# Reshaping a nanobody interface with beta-galactosidase

The surface covered by this nanobody was a patch of short helices and loops, with acidic and basic side chains lying close together. It belonged to a beta-galactosidase from the flowering plant group Pentapetalae, possibly represented here by a single domain.

Target sequence: MQASGKVDKPLRPRAHLSCAPGQKITSIKFASFGTPEGVCGSFQQGSCHARHSYDAFEKNCVGQESCSVSVTPENFGGDPCRNVLKKLSVEAICS

Starting nanobody (VHH): QVQLVESGGGLVQPGGSLRLSCAASRSISSFYSMGWYRQAPGKERESVASHYRSGRTDYADSVKGRFTISRDNAKNTVYLQMNSLKPEDTAVYYCTTSALGSSEYSWGQGTQVTVSS

Structure prediction before any mutation:
């Protein structure tokens, strides 16, 4: 019997990092889940920053040509700020 | 893969203390971090304390000054000393590990901590 019902599940947001062919991610220059500010090359933490933001990217991405990390509060140590719109900024170094 | 076994949970009165233990099936000195998460009924799982390979420790604001994480590499064990316990600390406590180059967390089965008169 074929499955006929569909469960509509929201896609979990994911952050994707990749290096040019032949390169690997050697470090995470910046990572913040919460209210980071700035643009690539000059990111800074805001007043809301999840404690494990770097951990989530360092352990998944360093040594890899590319990686994909689910953007969920649990992956970053829990929700850093209730009732605040969160975003993620991340920057890696390739070599 | 690593197996993690928690122990030391139980029922305690407010203001009391408990010491949780997490025994790992292999050397813990090479992990990126080890730590404790907790989940209270109806709430999301949250990080309580982490001990990094570098020796650095990290704590949730709600437990700073009351909880202390430590490790004994010879016994492959991580401890959470919980002092001045409050009813709000009631939760299932999980030991966790993470390694470089892996997206996988290893989790223990959890141990119940209940703080009640």
């Amino acid at each position: 019997m074929q499955a006929s019902g569909k469960v509509d599940k929201p896609l979990r947001p994911r952050a994707h990092l990749s290096c040019a062919p032949g390169q690997k991610i050697t470090s995470i220059k910046f990572a913040s889940f919460g209210t980071p500010e700035g643009v690539c090359g000059s990111f800074q933490q805001g007043s809301c920053h999840a404690r494990h933001s770097y951990d989530a990217f360092e352990k998944n991405c360093v040594g890899q040509e590319s990686c994909s990390v689910s953007v969920t509060p649990e992956n970053f140590g829990g929700d850093p700020c209730r009732n605040v719109l969160k975003k993620l900024s991340v920057e890696a170094i390739c070599s | 893969q690593v197996q993690l076994v928690e122990s030391g949970g139980g029922l305690v009165q407010p203001g009391g203390s408990l010491r949780l233990s997490c025994a790992a099936s292999r050397s813990i000195s090479s992990f990126y971090s080890m730590g404790w998460y907790r989940q209270a009924p109806g709430k999301e799982r949250e990080s309580v304390a982490s001990h990094y390979r570098s020796g650095r420790t990290d704590y949730a604001d709600s437990v700073k000054g009351r909880f202390t994480i430590s490790r004994d590499n010879a016994k492959n064990t991580v401890y959470l000393q919980m002092n001045s316990l409050k009813p709000e600390d009631t939760a299932v406590y999980y030991c966790t590990t993470s390694a470089l180059g892996s997206s996988e967390y290893s989790w223990g089965q959890g141990t119940q901590v209940t703080v009640s008169s």

All structures were computed, and every effect on binding was a prediction drawn from those modelled interfaces, with nothing measured. Residues are numbered sequentially along each chain, without an antibody numbering scheme.

At the start, the nanobody's framework lay against target Arg51, His52, Glu74 and Gly77. Among its binding loops, CDR1 set Tyr32 against target Asp55 and Glu58, CDR2 paired Asp58 with target Arg51, and CDR3 ran alongside target Lys59 and Asn60. Each mutant was made from the current lead, initially this design, and its substitutions were kept only if it ranked higher.

## 1. p.Gly101Tyr/p.Tyr105Asp

For p.Gly101Tyr/p.Tyr105Asp, predicted binding was greatly weakened relative to the starting design. Both CDR3 residues had engaged target Lys59, Gly101 through a hydrogen bond between backbones and Tyr105 through packing. The mutant could not be placed reliably. A bulky ring replacing glycine may have distorted the loop, although the two effects could not be separated.

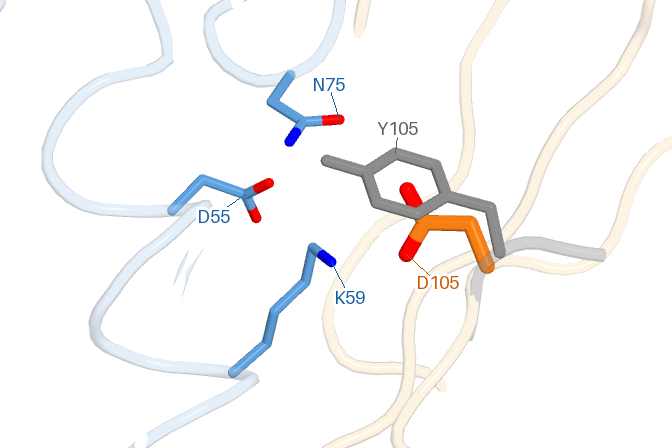
The p.Tyr105Asp substitution is overlaid on the earlier pose, with the old side chain in gray, the new one in orange, and target Asp55, Lys59 and Asn75 in blue. In every panel, a dashed line is a polar contact in that particular model; some don't hold up in repeat predictions, and the text doesn't count them.

## 2. p.Ser33Thr

With p.Ser33Thr, the interface was predicted to be far worse than that of the current lead. Ser33 in CDR1 had only grazed target Asp55, yet adding a methyl group left no dependable pose. So faint a contact did not explain the loss; perhaps branched threonine crowded the base of the loop.

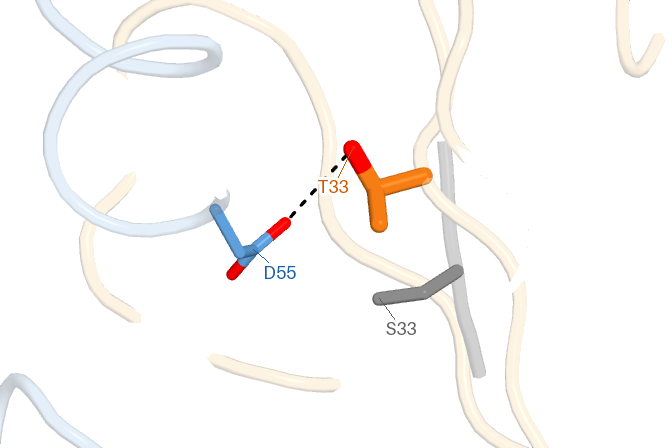
The p.Ser33Thr substitution is shown with target Asp55.

## 3. p.Tyr59Gln/p.Ser103Asp

Once p.Tyr59Gln/p.Ser103Asp was in the sequence, predicted affinity was higher, and this mutant became the current lead. In CDR3, Asp103 kept serine's backbone hydrogen bond to target Asn60. It added a salt bridge with target Arg14 and hydrogen bonds to the side chain and backbone of target Ser70, both strand residues.

In CDR2, Gln59 merely brushed target Arg51, as tyrosine had. Elsewhere, binder Ser98 traded packing on target Lys59 for a hydrogen bond, and binder Asp58 came near the similarly charged target Asp55. A carboxylate meeting a positive charge and hydrogen bond donors offered a plausible explanation for the gain, but neither substitution was tested alone.

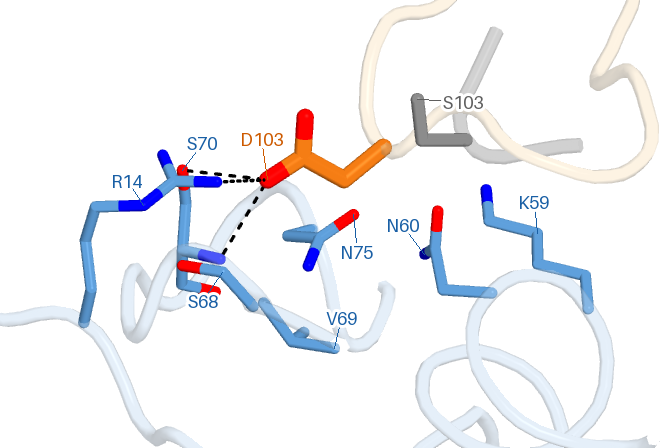
The p.Ser103Asp substitution is shown among target residues including Arg14, Asn60 and Ser70.

## 4. p.Asp103His/p.Tyr105Asn

The computed call on p.Asp103His/p.Tyr105Asn was much weaker binding than the current lead's. His103 lost the salt bridge and hydrogen bonds, and only skimmed target Arg14, Asn60 and Ser68. Tyr105 had been hydrogen bonding to the backbone of target Asn75, whereas Asn105 just reached target Lys59.

Binder Trp107 also stopped packing against target Glu74, and binder Ser50 replaced Asp58 as a hydrogen bond partner of target His52. Losing the negative charge opposite the target's arginine probably contributed to the decline.

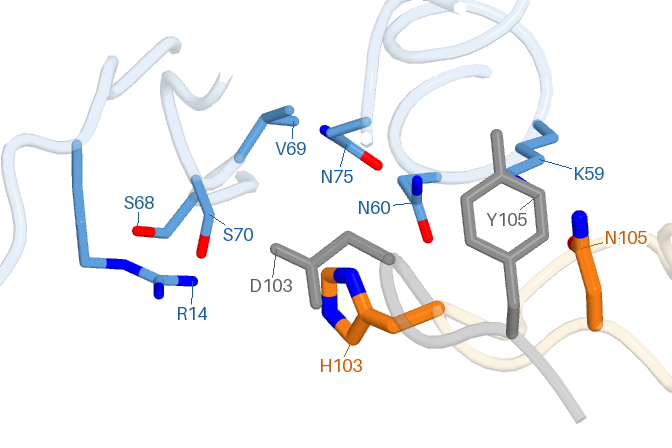
The p.Asp103His/p.Tyr105Asn pair is shown with target residues including Arg14, Lys59, Ser70 and Asn75.

## 5. p.Ser98Tyr/p.Ala99Gln

The modelled interface for p.Ser98Tyr/p.Ala99Gln was much poorer than the current lead's. In CDR3, Ser98 had hydrogen bonded to target Lys59, which Ala99 touched lightly. No convincing pose emerged, possibly because two larger side chains could not fit where the loop approached the helix.

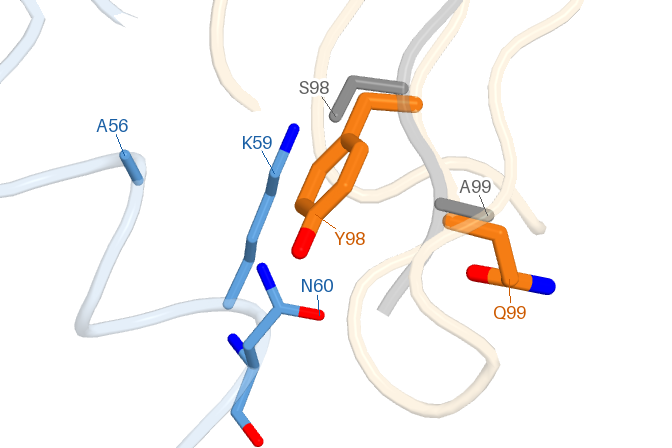
The p.Ser98Tyr/p.Ala99Gln pair is overlaid on the earlier pose beside target Ala56, Lys59 and Asn60.

## 6. p.Ser98Gly/p.Ser102Arg

With p.Ser98Gly/p.Ser102Arg in place, expected affinity was far lower, and the nanobody's position became uncertain. Glycine removed the Ser98 hydroxyl that had bonded to target Lys59. Ser102 had made a backbone hydrogen bond to target Asn60, and arginine there may have brought unwelcome bulk and positive charge near the same lysine.

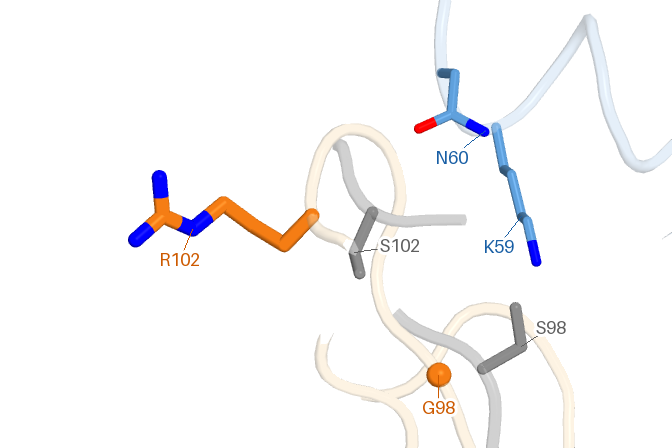
The p.Ser98Gly/p.Ser102Arg pair is overlaid on the earlier pose beside target Lys59 and Asn60.

## 7. p.Leu100Tyr

For p.Leu100Tyr, predicted binding improved, and the substitution joined the current lead. Leu100 in CDR3 had rested against target Lys59, while Tyr100 made only glancing contact with it. A hydrogen bond to target His52 also passed from binder Asp58 to binder Ser50. These contacts did not readily explain the gain, particularly as the same exchange had occurred in mutant 4.

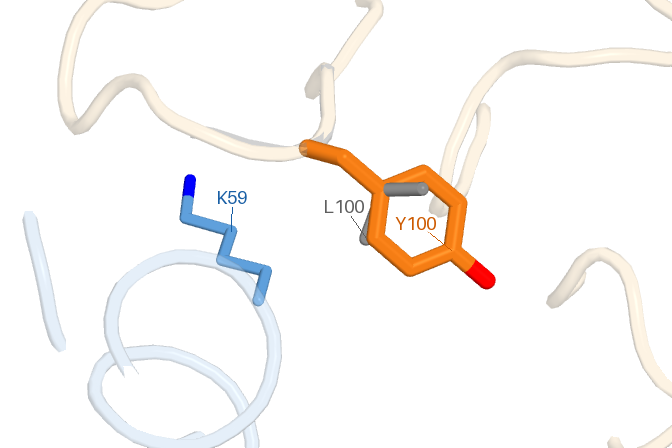
The p.Leu100Tyr substitution is shown with target Lys59.

## 8. p.Tyr32Asn/p.Tyr52Lys

The interface for p.Tyr32Asn/p.Tyr52Lys was computed to be far worse than that of the current lead. Tyr32 in CDR1 had lain across target Asp55, Glu58 and Lys59, hydrogen bonding to both acids. Tyr52 in CDR2 had both packed against and hydrogen bonded to target Asp55.

The mutant had no trustworthy pose. Tyrosine offers a broad ring and a hydroxyl together, a combination that probably suited this helix and that neither replacement could supply.

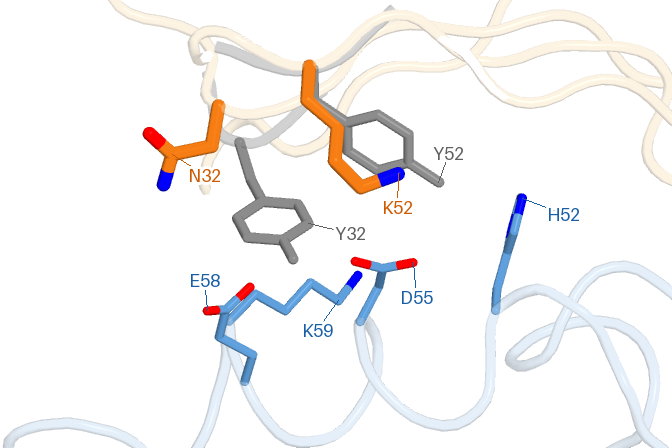
The p.Tyr32Asn/p.Tyr52Lys pair is overlaid on the earlier pose beside target His52, Asp55, Glu58 and Lys59.

## 9. p.Asp58Trp/p.Tyr100Ile

Once p.Asp58Trp/p.Tyr100Ile was introduced, predicted affinity fell steeply, and the complex could not be modelled with confidence. Binder Asp58 had formed a salt bridge with target Arg51, while Tyr100 had hardly met target Lys59. Tryptophan removed the like charge near target Asp55, but its bulk and the missing salt bridge may have cost more. Isoleucine's share remained unknown.

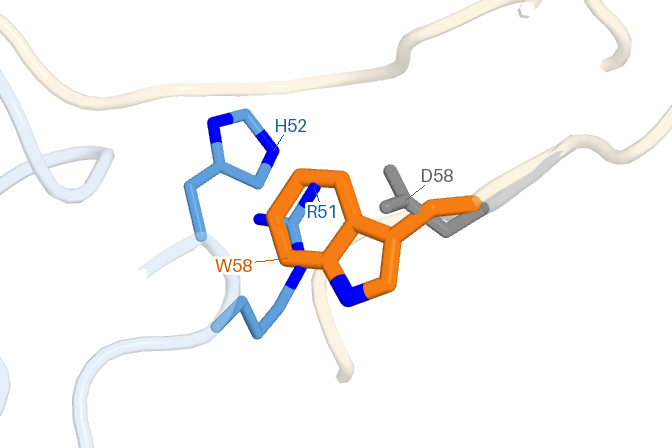
The p.Asp58Trp substitution is overlaid on the earlier pose beside target Arg51 and His52.

## 10. p.Tyr32Phe/p.Asp58Gln

The prediction for p.Tyr32Phe/p.Asp58Gln was sharply weakened binding relative to the current lead, with no reliable placement. Phenylalanine kept the ring but lacked the hydroxyl for bonding to target Asp55 and Glu58. Glutamine stayed polar but lacked the charge for pairing with target Arg51. That such modest changes cost so much suggested that at least one of these polar interactions mattered.

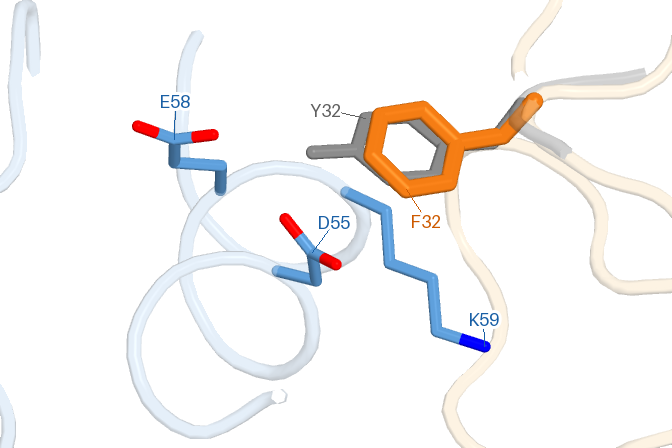
The p.Tyr32Phe substitution is shown with target Asp55, Glu58 and Lys59.

## 11. p.Tyr52His/p.Arg56Ile

With p.Tyr52His/p.Arg56Ile, the modelled interface fell well below the current lead's. Both CDR2 residues had held target Asp55, Tyr52 by packing and a hydrogen bond, and Arg56 by a salt bridge. No clear pose remained. The shorter histidine may not have reached the acid, and isoleucine offered it no countercharge.

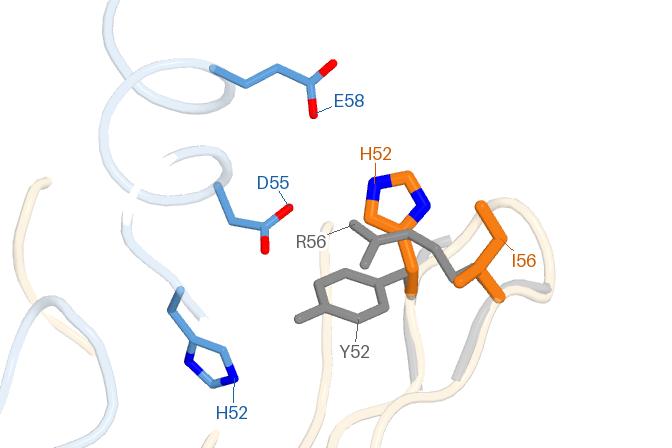
The p.Tyr52His/p.Arg56Ile pair is overlaid on the earlier pose beside target His52, Asp55 and Glu58.

## 12. p.Arg56Ala

With p.Arg56Ala alone in the sequence, expected affinity was lower. The salt bridge to target Asp55 disappeared, and Ala56 found no consistent contact. This single change supported a useful role for the arginine. The milder loss also suggested that mutant 11 had suffered from more than the missing charge.

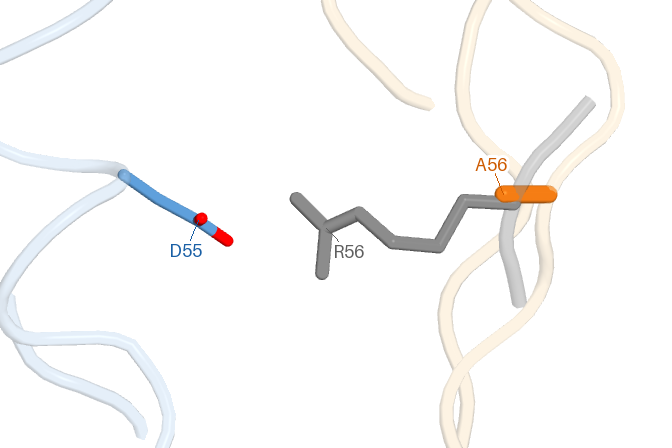
The p.Arg56Ala substitution is shown with target Asp55.

## 13. p.Ser102Thr/p.Tyr105Met

For p.Ser102Thr/p.Tyr105Met, the computed call was improved binding, and both CDR3 substitutions entered the current lead. Thr102 retained serine's backbone hydrogen bond to target Asn60 and added one to target Lys59. Met105 gave up tyrosine's bond to the backbone of target Asn75 and made no lasting contact.

Threonine may have steadied the loop, although either substitution could have produced the gain. Tyr105 was evidently dispensable here, which pointed toward its partner substitutions in mutants 1 and 4 without clearing aspartate or asparagine at this position.

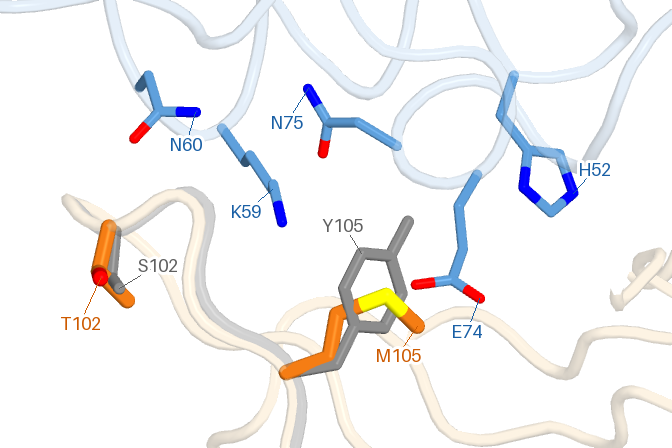
The p.Ser102Thr/p.Tyr105Met pair is shown with target His52, Lys59, Asn60, Glu74 and Asn75.

## 14. p.Tyr32Ile/p.Asp58Ala

The predicted interface for p.Tyr32Ile/p.Asp58Ala was much worse than the current lead's, and its geometry was uncertain. Isoleucine could not reproduce tyrosine's hydrogen bonds to target Asp55 and Glu58, nor alanine the salt bridge to target Arg51. As in mutant 10, changing both positions hid their separate contributions.

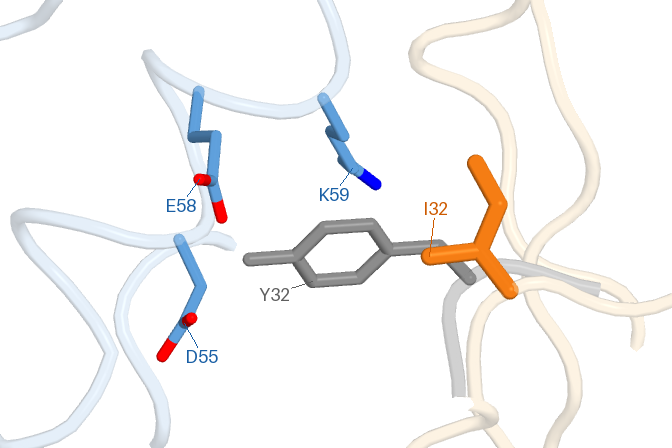
The p.Tyr32Ile substitution is overlaid on the earlier pose beside target Asp55, Glu58 and Lys59.

## 15. p.Ser98Ile/p.Gly101Arg

Once p.Ser98Ile/p.Gly101Arg was present, computed affinity was far lower, and no credible pose was found. Both original residues had hydrogen bonded to target Lys59, Ser98 through its side chain and Gly101 through its backbone. Isoleucine lacked the hydroxyl, while arginine may have restricted the loop or repelled the lysine.

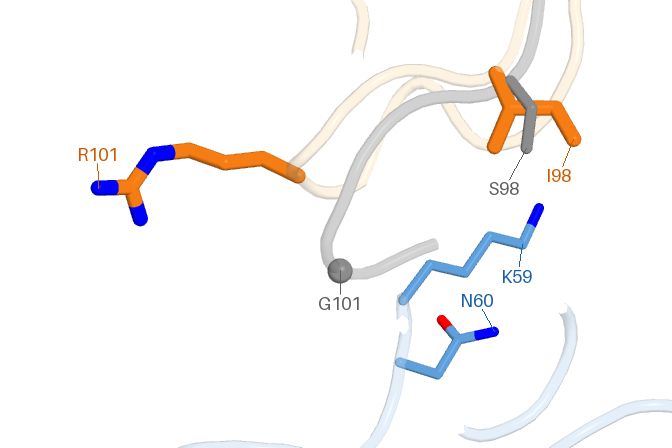
The p.Ser98Ile/p.Gly101Arg pair is overlaid on the earlier pose beside target Lys59 and Asn60.

## 16. p.Tyr100Val/p.Gly101Ser

For p.Tyr100Val/p.Gly101Ser, predicted binding was greatly weakened relative to the current lead. Tyr100 had grazed target Lys59 and Gly101 had bonded to its backbone, but the mutant could not be positioned securely. Even small serine may have disfavored a backbone shape open to glycine. Alternatively, valine, branched near the backbone like the isoleucine in mutant 9, may have strained the loop.

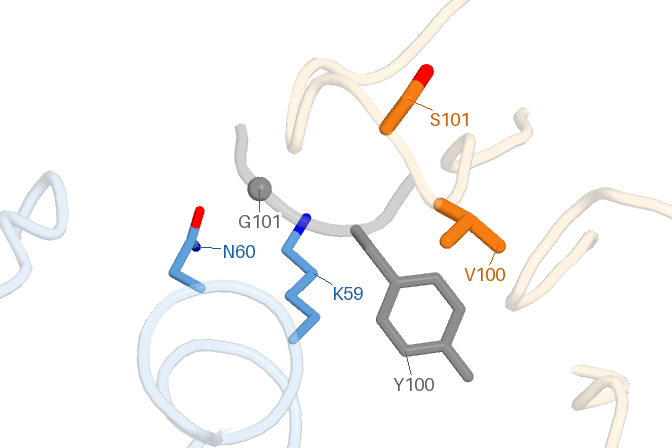
The p.Tyr100Val/p.Gly101Ser pair is overlaid on the earlier pose beside target Lys59 and Asn60.

## What this target wants from a binder

The best design was mutant 13, which had accumulated p.Tyr59Gln/p.Leu100Tyr/p.Ser102Thr/p.Ser103Asp/p.Tyr105Met. It ranked far above the starting nanobody, and its interface was predicted with moderate confidence.

Final nanobody: QVQLVESGGGLVQPGGSLRLSCAASRSISSFYSMGWYRQAPGKERESVASHYRSGRTDQADSVKGRFTISRDNAKNTVYLQMNSLKPEDTAVYYCTTSAYGTDEMSWGQGTQVTVSS

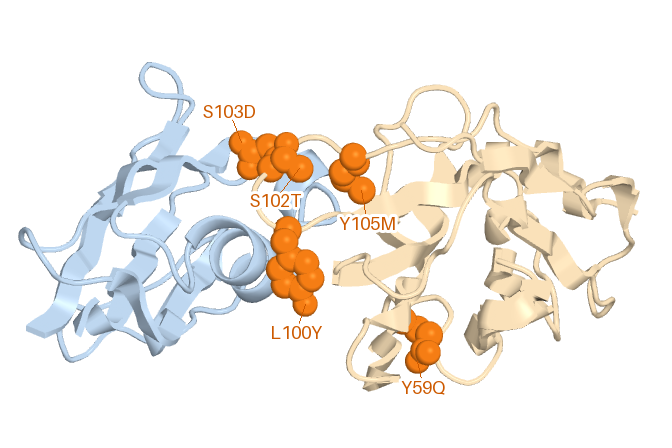
The final complex is shown with the target in pale blue, the binder in pale orange, and side chains that differ from the start as orange spheres.

The predictions favored a binder that matched the target's charges locally: Asp103 opposite target Arg14 and Ser70, Asp58 opposite target Arg51, and Arg56 opposite target Asp55. They also favored keeping tyrosines at binder positions 32 and 52 against the acidic helix. Of these positions, only 56 was changed alone. Framework residues Tyr37, Arg45, Ser47 and Trp107 together covered target Arg51, His52, Glu74 and Gly77, but were never varied.

Along target Lys59 and Asn60, the preferred CDR3 had a small hydroxyl side chain at 98, glycine at 101 and threonine at 102, accompanied by methionine at 105. Tyrosine was favored over leucine at 100 despite making little contact. The predictions argued against threonine at binder position 33, and against combinations that removed the charge pairs, replaced the helix-facing tyrosines, or disturbed Ser98 and Gly101 beside the target's lysine.